Biochemist: The target is profilin, an actin-binding protein, from Rhizoctonia solani: MSYSWPDWANRIKSDAALHHAAIIGKPASPGATGGVWGATEGFTVTPDEEKKIDKAFKEQSLAEGVVLGGTKYMGRTFLQDNLLHGVRTSAPRSEATLVWALKTCYLVTVFDVPTTAQSVIPAVNNLVPYLGG

The starting binder is an antibody Fv: VH: QVQLVQSGAEVKKPGSSVKVSCKASGGSSDDYLIHWVRQAPGQGLEWMGEIMPLSGSTDYNQRFKGRVTITADESTSTAYMELSSLRSEDTAVYYCARRDLLRPGGPIDIWGQGTLVTVSS VL: DIVMTQTPLSLSVTPGQPASISCRSSQSLLDSYGNNRLHWYLQKPGQSPQLLIYEASNRFSGVPDRFSGSGSGTDFTLKISRVEAEDVGVYYCMQSFETPYTFGQGTKLEIK

Predicted structure:
């Protein structure tokens, strides 16, 4: 009955109609990574990509945006300081990302048409309490 | 009707830096991008990078990464491009240009007048 | 990076005659919305580039209807049905499908 972290990534992908999802641990020390706890198939988040996520939230800065699975997302806004909204400004295969900063992890979502941030936010927020958020 | 007005021409020595400004006036859309494009004498157009002024988020052509810094001051509707460690090959006209973000992958539709930067050895 | 190849690089046209410029991309520019992220610009002598055609075939506001664009995927064409003296300059195609955005080499149009 308990979900593994990869099972959670797949559940989030299904419930929010995402292209990809990942759950990434927050680093224990400066300059470290927490590592990818679980990710949907074909979605690879590198250590350098993890560091950009962590930096964006710790600095509350959108200047560098984020890179996820090799795709650059320009930071558009923070929602309530704990939810980063990033967008592709070119003709994307993925339109946007939403990244939650939870107590011990980051929850990464990547989605494309017809899925929108308006539909993703409530679907994912229903699952956040089970993820330690 | 949006206009982009750039700072004046500059003459620089090799190894120095230049900072070109681009002030937007007339428009009020918050969802736009400012691009920087350069053109060496007698040559084509080269995209340098872009900024979303409201968030300060940037994306750079990797060819210039490490030497170019693009910033924005939303309160003055002004974007800046700074190019460091200048070389004679950086002699070019530098354009700022605007794109409406509401259309992903849409066209750059408004250009500044250009700023000539001459790097003399 | 997406390579954009224009042909011809130079074009000399008698006023009133048609002109045609080709642009080829190293990969498809057709996005998931069904739009081609290919745009055409004219740079008149001594001026900034100006948008003529966006998303392969749409004329920008104020552009005369003698300008038309066509093509999809990797092959695109700009046509001028009757060249006028004011059309002289360098024509560029540009892709906005992915960064870095890239331009063709340019096609210089002259009146002969």
């Amino acid at each position: 009955m308990s979900y593994s972290w990869p099972d959670w990534a797949n559940r989030i992908k299904s419930d929010a109609a995402l292209h990809h999802a990942a759950i990434i641990g927050k680093p224990a020390s400066p300059g470290a990574t927490g590592g990818v706890w679980g990710a949907t198939e074909g979605f690879t988040v590198t250590p350098d990509e993890e560091k950009k996520i962590d930096k964006a939230f710790k600095e509350q800065s959108l200047a560098e945006g984020v890179v996820l699975g090799g795709t650059k997302y320009m930071g558009r806004t923070f929602l309530q300081d704990n939810l980063l909204h990033g967008v592709r400004t070119s003709a994307p295969r993925s339109e946007a990302t939403l990244v939650w900063a939870l107590k011990t992890c980051y929850l990464v979502t990547v989605f494309d048409v017809p899925t929108t941030a308006q539909s993703v936010i409530p679907a994912v927020n229903n699952l956040v309490p089970y993820l330690g958020g | 009707q949006v206009q982009l007005v750039q700072s004046g021409a500059e003459v620089k020595k090799p190894g120095s830096s230049v900072k070109v400004s681009c002030k937007a006036s007339g428009g009020s859309s918050d969802d736009y991008l400012i691009h920087w494009v350069r053109q060496a004498p007698g040559q084509g157009l080269e995209w340098m990078g872009e900024i979303m002024p409201l968030s300060g988020s940037t994306d750079y052509n990797q060819r210039f990464k490490g030497r170019v810094t693009i910033t924005a001051d939303e309160s003055t509707s002004t974007a800046y491009m700074e190019l460091s460690s200048l070389r004679s090959e950086d002699t070019a006209v530098y354009y700022c240009a605007r794109r409406d973000l509401l259309r992903p992958g849409g066209p750059i539709d408004i250009w500044g007048q250009g700023t000539l930067v001459t790097v003399s050895s | 990076d997406i390579v954009m190849t224009q042909t011809p690089l130079s074009l000399s046209v008698t006023p009133g005659q048609p002109a045609s410029i080709s642009c080829r991309s190293s990969q498809s520019l057709l996005d998931s919305y069904g739009n081609n992220r290919l745009h055409w610009y004219l740079q008149k002598p001594g001026q900034s580039p100006q948008l003529l055609i966006y998303e392969a075939s749409n004329r920008f506001s104020g552009v005369p209807d003698r300008f038309s664009g066509s093509g999809s995927g990797t092959d695109f064409t700009l046509k001028i049905s009757r060249v006028e003296a004011e059309d002289v300059g360098v024509y560029y195609c540009m892709q906005s499908f992915e960064t870095p955005y890239t331009f063709g080499q340019g096609t210089k149009l002259e009146i002969k």

How does it sit on profilin?

Structural biologist: Every structure and binding verdict here comes from computation, with no experiment behind it. HC and LC mark the antibody's heavy and light chains, each numbered sequentially; residues without a chain label are profilin's.

CDR-H2 lies across the strand bearing Met74, Gly75 and Arg76, and the loop at Leu62 and Ala63. HC Asp31 and HC Asp59 form salt bridges with Arg76 and Lys72, respectively. The light chain meets loop residues Ser90, Ala91 and Val113.

Biochemist: That is our working design, then, the reference for comparison. HC Ile51 only grazes Met74. What would you expect HC p.Ile51Phe to do to binding?

Structural biologist: Weaken it, by the prediction. The phenylalanine also just grazes Met74, and LC Phe97 loses its backbone hydrogen bond to Ser90. These contacts don't clearly explain the drop.

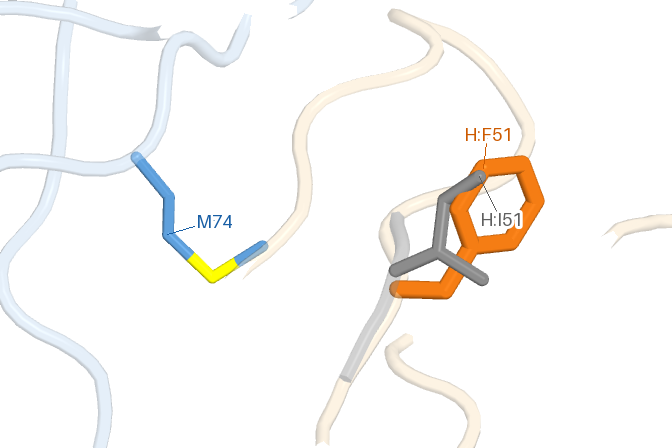
HC p.Ile51Phe beside Met74, with the old side chain gray, the new one orange and target residues blue. Throughout, dashed lines are the polar contacts of just the one model drawn; the discussion ignores those that don't recur across predictions.

Biochemist: HC Asp31 pairs with Arg76, while HC Glu50 rests against Met74 and hydrogen-bonds to Thr89. Is HC p.Asp31Trp/HC p.Glu50Leu enhancing, neutral or detrimental?

Structural biologist: Strongly detrimental in the model, with no reliable placement on profilin. Losing both acidic groups may be responsible, but I can't apportion the blame.

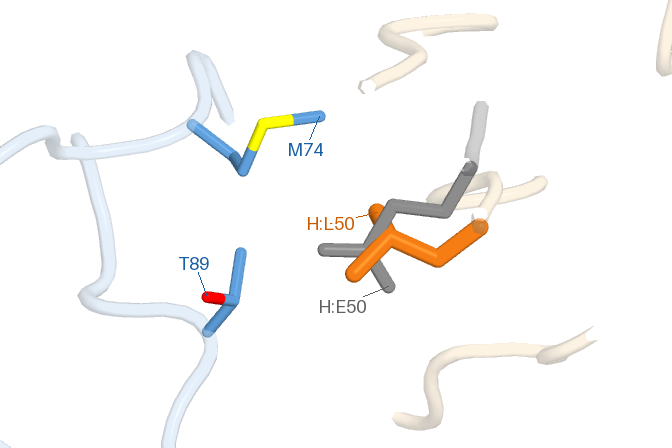
HC p.Glu50Leu with profilin's Met74 and Thr89.

Biochemist: HC Ser55 nestles against Leu62 and Arg76 and hydrogen-bonds to the Gly75 backbone; LC Ser96 in CDR-L3 brushes Ser90. Would you keep HC p.Ser55Arg/LC p.Ser96Asp or drop it?

Structural biologist: Drop it; predicted binding suffers badly, and no convincing complex emerges. Arginine could crowd the site and repel Arg76, though the aspartate may contribute.

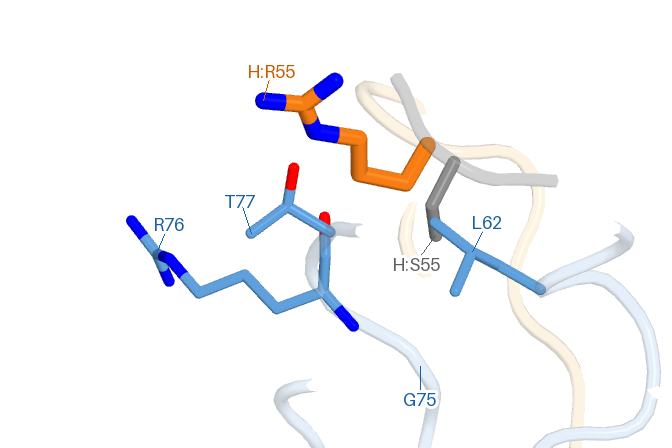
HC p.Ser55Arg with profilin's Leu62, Gly75 and Arg76.

Biochemist: HC Gly105 in CDR-H3 has no consistent target contact. After HC p.Gly105Gln, does binding go down?

Structural biologist: No, it is predicted to stay about level. Glutamine skims Arg93 and Ser94, probably too lightly to matter. LC Tyr33 gains contact with Ser94, and LC Phe97 loses its bond to Ser90. Glycine stays.

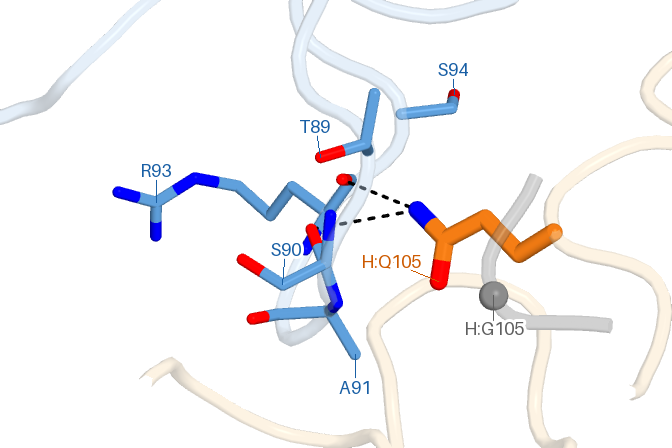
HC p.Gly105Gln with the target loop around Arg93 and Ser94.

Biochemist: LC Tyr101 in CDR-L3 leans on Ser90. How do you rate LC p.Tyr101Phe?

Structural biologist: Neutral, most likely, as modelled. Phenylalanine keeps that contact, suggesting the hydroxyl adds little in this design. Tyrosine stays.

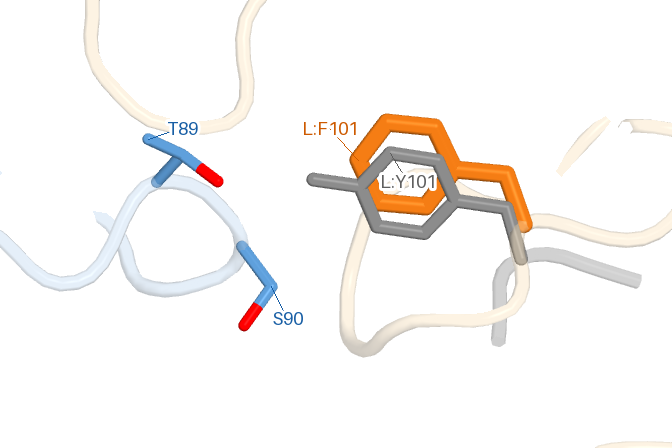
LC p.Tyr101Phe with profilin's Thr89 and Ser90.

Biochemist: HC Arg99 in CDR-H3 hydrogen-bonds to the Thr89 backbone. Does HC p.Arg99Asp affect binding?

Structural biologist: It seems to: predicted binding improves. Aspartate forms a salt bridge with Arg93, and HC Leu101 settles against that arginine, although LC Phe97 loses its bond to Ser90. Replacing a positive charge with a negative one near Arg93 probably explains the gain. This becomes the working design.

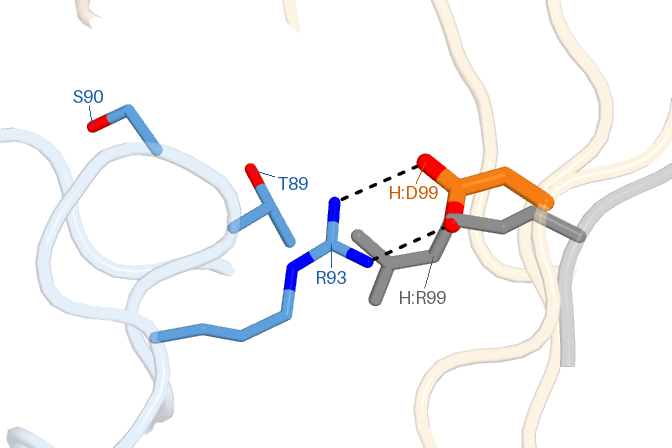
HC p.Arg99Asp with profilin's Thr89, Ser90 and Arg93.

Biochemist: HC Met52 lies against Met74 and Arg76. LC Phe97 now rests on Ala91, their backbones hydrogen-bonded. What do you expect from HC p.Met52Leu/LC p.Phe97Ser?

Structural biologist: Little change in computed binding. Leucine keeps only the Arg76 contact, serine keeps only the backbone bond, and LC Arg37 comes close to Arg93. The lost packing appears dispensable in this pairing, but neither swap is carried forward.

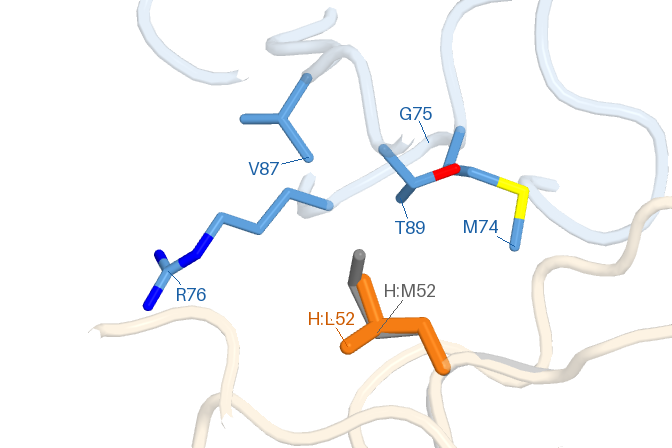
HC p.Met52Leu with profilin's Met74, Arg76 and Val87.

Biochemist: Back to HC Glu50, which contacts Met74 and bonds to Thr89. How would you classify HC p.Glu50Asp?

Structural biologist: Severely detrimental, the prediction says. The antibody sits differently, with the aspartate salt-bridged to Arg93. Charge alone seems insufficient: glutamate's extra methylene probably provides the reach to Thr89.

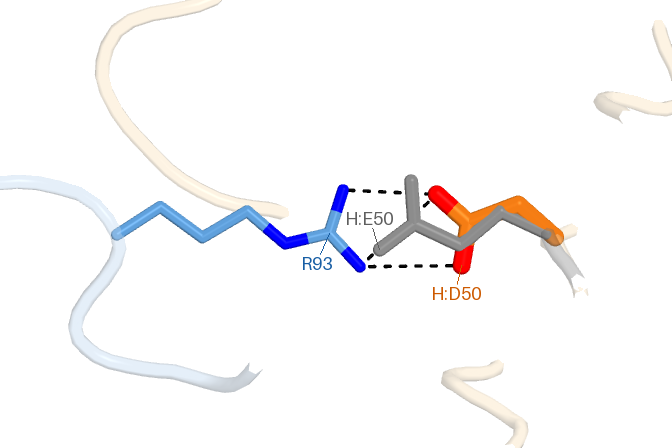
HC p.Glu50Asp with profilin's Arg93, the earlier binder superposed on the new pose.

Biochemist: HC Gly56 in CDR-H2 makes only glancing contact with Ala63. Keep HC p.Gly56Trp or drop it?

Structural biologist: Drop it; modelled binding falls sharply, and the antibody's position becomes uncertain. This turn may lack room for an indole, or need a backbone shape that glycine adopts easily.

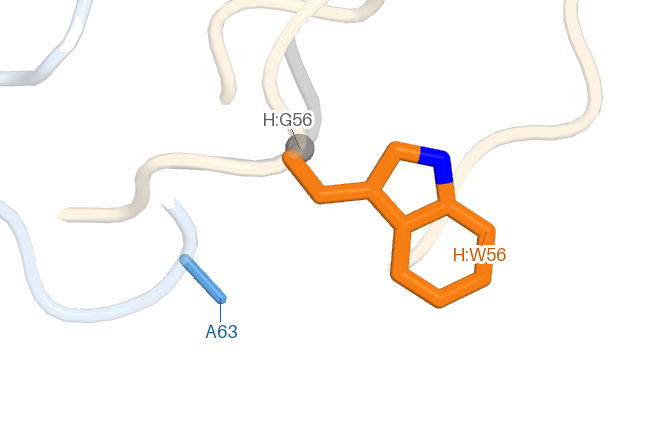
HC p.Gly56Trp with profilin's Ala63.

Biochemist: HC Met52 still sits against Met74 and Arg76, and LC Phe97 has both its packing and its backbone bond with Ala91. Does binding fall after HC p.Met52Asp/LC p.Phe97Leu?

Structural biologist: Yes, computed binding falls a long way, and the model finds no clear way to seat the antibody. A short, charged aspartate may be a poor substitute for nonpolar packing beside Met74, but neither swap is tested alone.

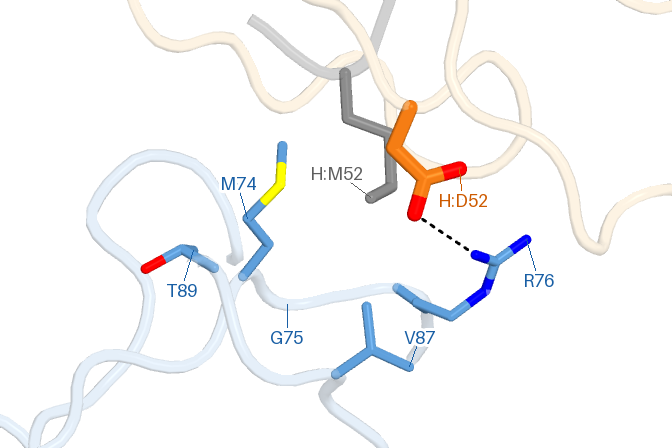
HC p.Met52Asp with profilin's Met74, Arg76 and Val87.

Biochemist: HC Ser57 hydrogen-bonds to the Leu62 and Gly75 backbones and fits against Met74 and Gly75. Rate HC p.Ser57Tyr.

Structural biologist: Most likely very harmful, going by the prediction, which offers no trustworthy complex. Tyrosine has a hydroxyl too, but its ring probably carries it too far out to bridge those backbones.

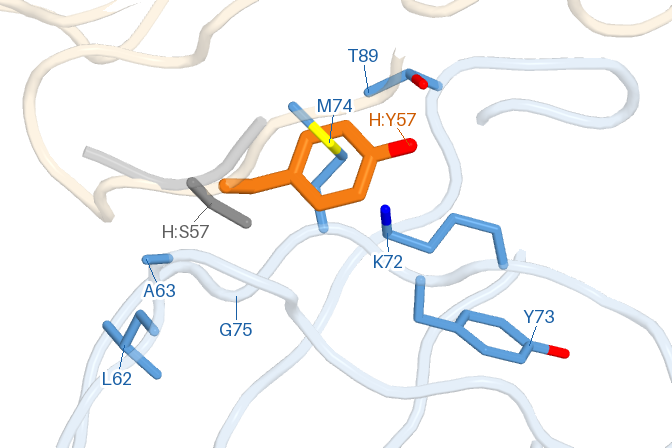
HC p.Ser57Tyr overlaid on the earlier pose, with profilin's Leu62, Met74 and Gly75.

Biochemist: HC Asp31 in CDR-H1 holds the salt bridge to Arg76. Tell me whether HC p.Asp31Glu affects binding.

Structural biologist: It doesn't appear to; predicted affinity is about the same. Glutamate makes the same bridge, so this site seems to accept either length of acid. Aspartate stays.

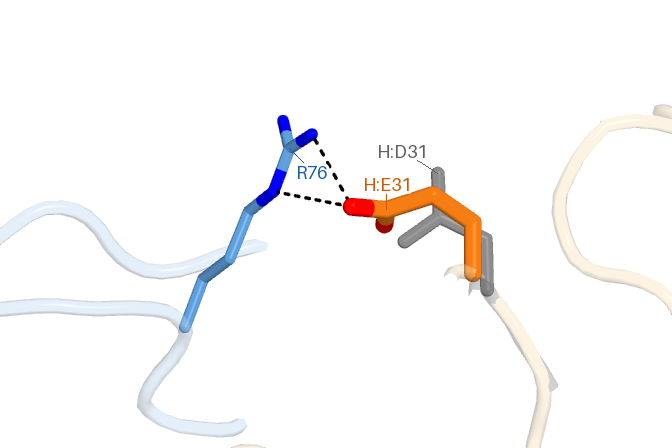
HC p.Asp31Glu with profilin's Arg76.

Biochemist: HC Pro107 in CDR-H3 makes no lasting target contact. LC Tyr33 in CDR-L1 now lies against Pro92, Asp112 and Val113, hydrogen-bonding to Asp112. What should HC p.Pro107Ala/LC p.Tyr33Arg do to binding?

Structural biologist: Strengthen it, by the computation, and both swaps join the working design. Alanine makes no lasting contact either, arginine only brushes Pro92, Ser94, Asp112 and Val113, and LC Asp31 gains contact with Ala91. The contacts don't account for the gain. Attraction toward Asp112 or a freer CDR-H3 is possible, but neither swap can be credited alone.

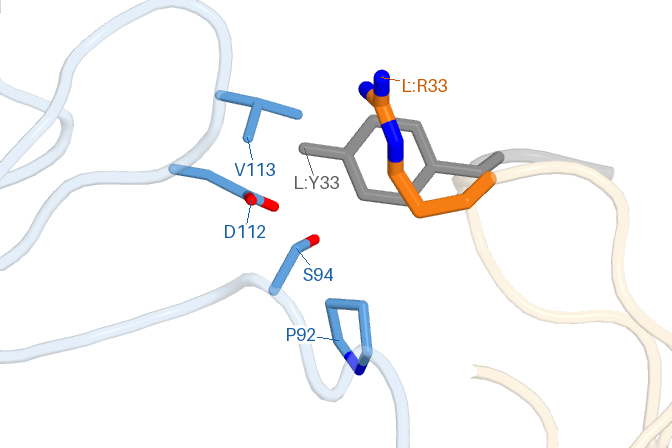
LC p.Tyr33Arg with profilin's Pro92, Ser94, Asp112 and Val113.

Biochemist: HC Ser55 still touches Leu62 and Arg76 and bonds to the Gly75 backbone. Is HC p.Ser55Leu enhancing, neutral or detrimental?

Structural biologist: It is expected to be highly detrimental, leaving no dependable arrangement. Leucine's side chain is bulkier and cannot hydrogen-bond. Together with the earlier design carrying arginine here, this suggests a tight site suited to a small polar residue.

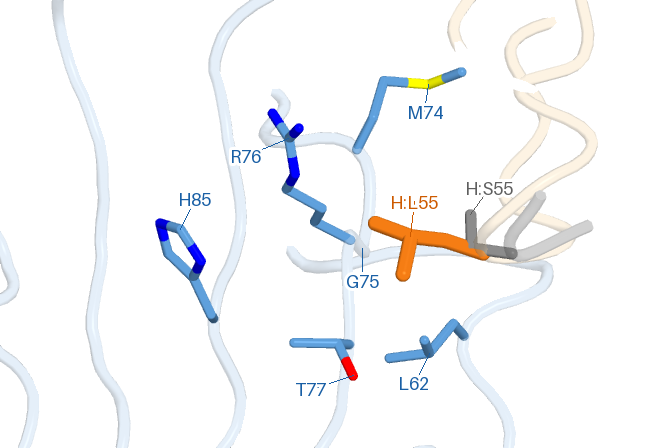
HC p.Ser55Leu overlaid on the earlier pose, with profilin's Leu62, Gly75 and Arg76.

Biochemist: HC Thr58 bonds through its backbone to Ala63 and Lys72, and through its hydroxyl to the Ala63 backbone. Would you keep HC p.Thr58Ala or drop it?

Structural biologist: Either way; predicted binding hardly shifts. The hydroxyl's bond goes, the backbone bonds remain, and HC Asp59 adds packing against Lys72. The main chain probably does most of the work here. Threonine stays.

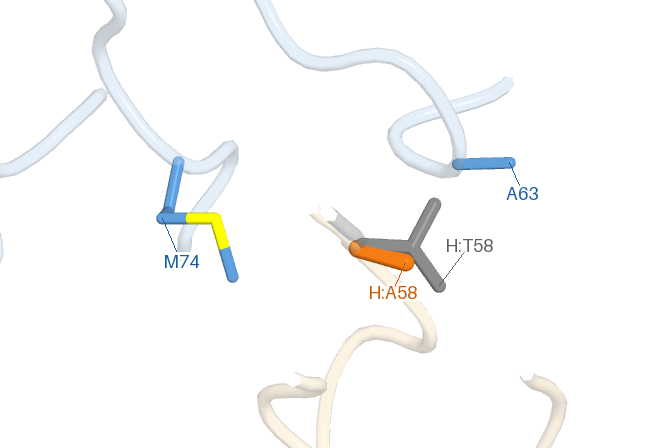
HC p.Thr58Ala with profilin's Ala63 and Met74.

Biochemist: LC Arg37 in CDR-L1 rests on Ala91, near the similarly charged Arg93. After LC p.Arg37Tyr, does binding go down?

Structural biologist: No, predicted binding goes up instead, and the swap enters the working design. Tyrosine retains the Ala91 contact and hydrogen-bonds to the Arg93 backbone. LC Tyr101 also bonds to Arg93, and HC Glu50 adds packing against Thr89, while HC Leu101 leaves Arg93 and LC Asp31 leaves Ala91. Trading charge repulsion for hydrogen bonds is the likely benefit.

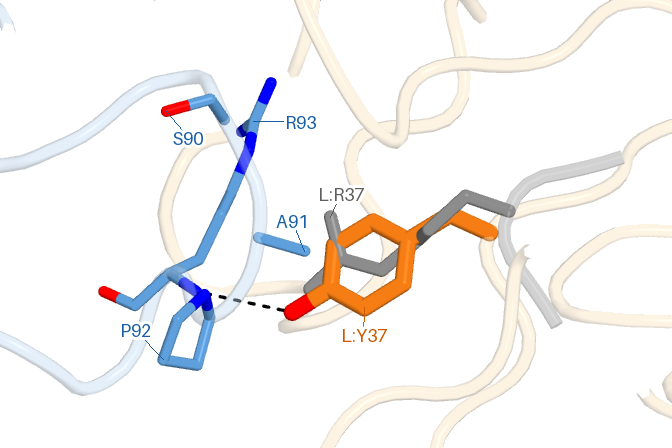
LC p.Arg37Tyr with profilin's Ala91, Pro92 and Arg93.

Biochemist: HC Ser55 and HC Ser57 both bond to the Gly75 backbone, the latter also to Leu62's. How do you rate HC p.Ser55Ala/HC p.Ser57Ala?

Structural biologist: Most likely harmful, according to the model. The alanines preserve the packing but lose those bonds. HC Met52 also loses Met74, and HC Thr58 its hydroxyl bond to Ala63. New packing of LC Tyr37 against Arg93 and a backbone bond from LC Thr99 to Ser90 don't compensate. Small size seems to preserve the fit, while at least one serine hydroxyl probably adds grip.

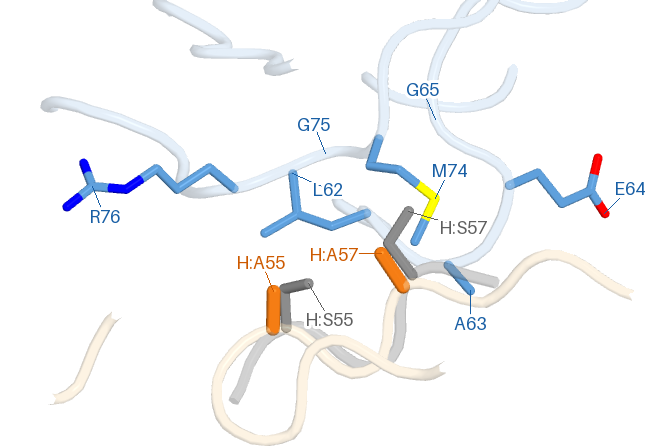
HC p.Ser55Ala/HC p.Ser57Ala with profilin's Leu62, Met74, Gly75 and Arg76.

Biochemist: Which design comes out best overall?

Structural biologist: The one carrying HC p.Arg99Asp/HC p.Pro107Ala/LC p.Tyr33Arg/LC p.Arg37Tyr. Its predicted binding is far better than the start's, and its interface is modelled with confidence.

Its sequence is: VH: QVQLVQSGAEVKKPGSSVKVSCKASGGSSDDYLIHWVRQAPGQGLEWMGEIMPLSGSTDYNQRFKGRVTITADESTSTAYMELSSLRSEDTAVYYCARDDLLRPGGAIDIWGQGTLVTVSS VL: DIVMTQTPLSLSVTPGQPASISCRSSQSLLDSRGNNYLHWYLQKPGQSPQLLIYEASNRFSGVPDRFSGSGSGTDFTLKISRVEAEDVGVYYCMQSFETPYTFGQGTKLEIK

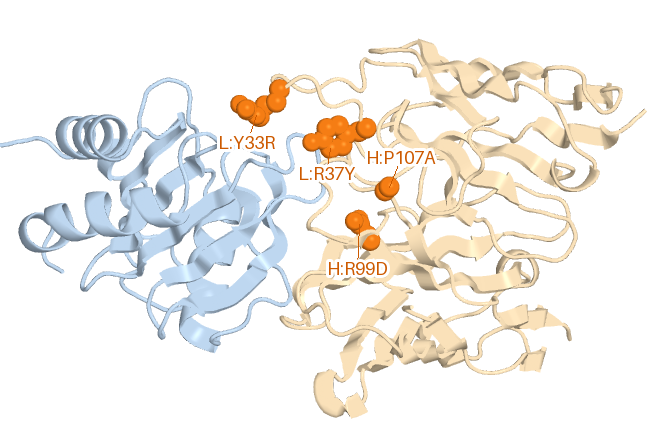
The whole final complex, with profilin pale blue, the antibody pale orange and side chains that differ from the start as orange spheres.

Biochemist: So what does this target want from a binder?

Structural biologist: The predictions favor acidic partners for its basic residues: HC Asp99 for Arg93, HC Asp59 for Lys72, and aspartate or glutamate at HC position 31 for Arg76. Around Ala91 and Arg93, they favor uncharged side chains that can hydrogen-bond, as LC Tyr37 and LC Tyr101 do.

In CDR-H2, they favor a close fit: HC Glu50 long enough to reach Thr89, glycine at HC position 56, and the small hydroxyl side chains of HC Ser55 and HC Ser57 bonding to profilin's backbone. HC Met52 supplies nonpolar packing, for which leucine appears tolerable. HC position 58 and LC position 97 bond through their backbones and seem more forgiving.

They argue against positive charge near Arg93, bulk at HC positions 55 to 57, removing both serine hydroxyls, shortening HC Glu50 and, less certainly, an acid at HC position 52.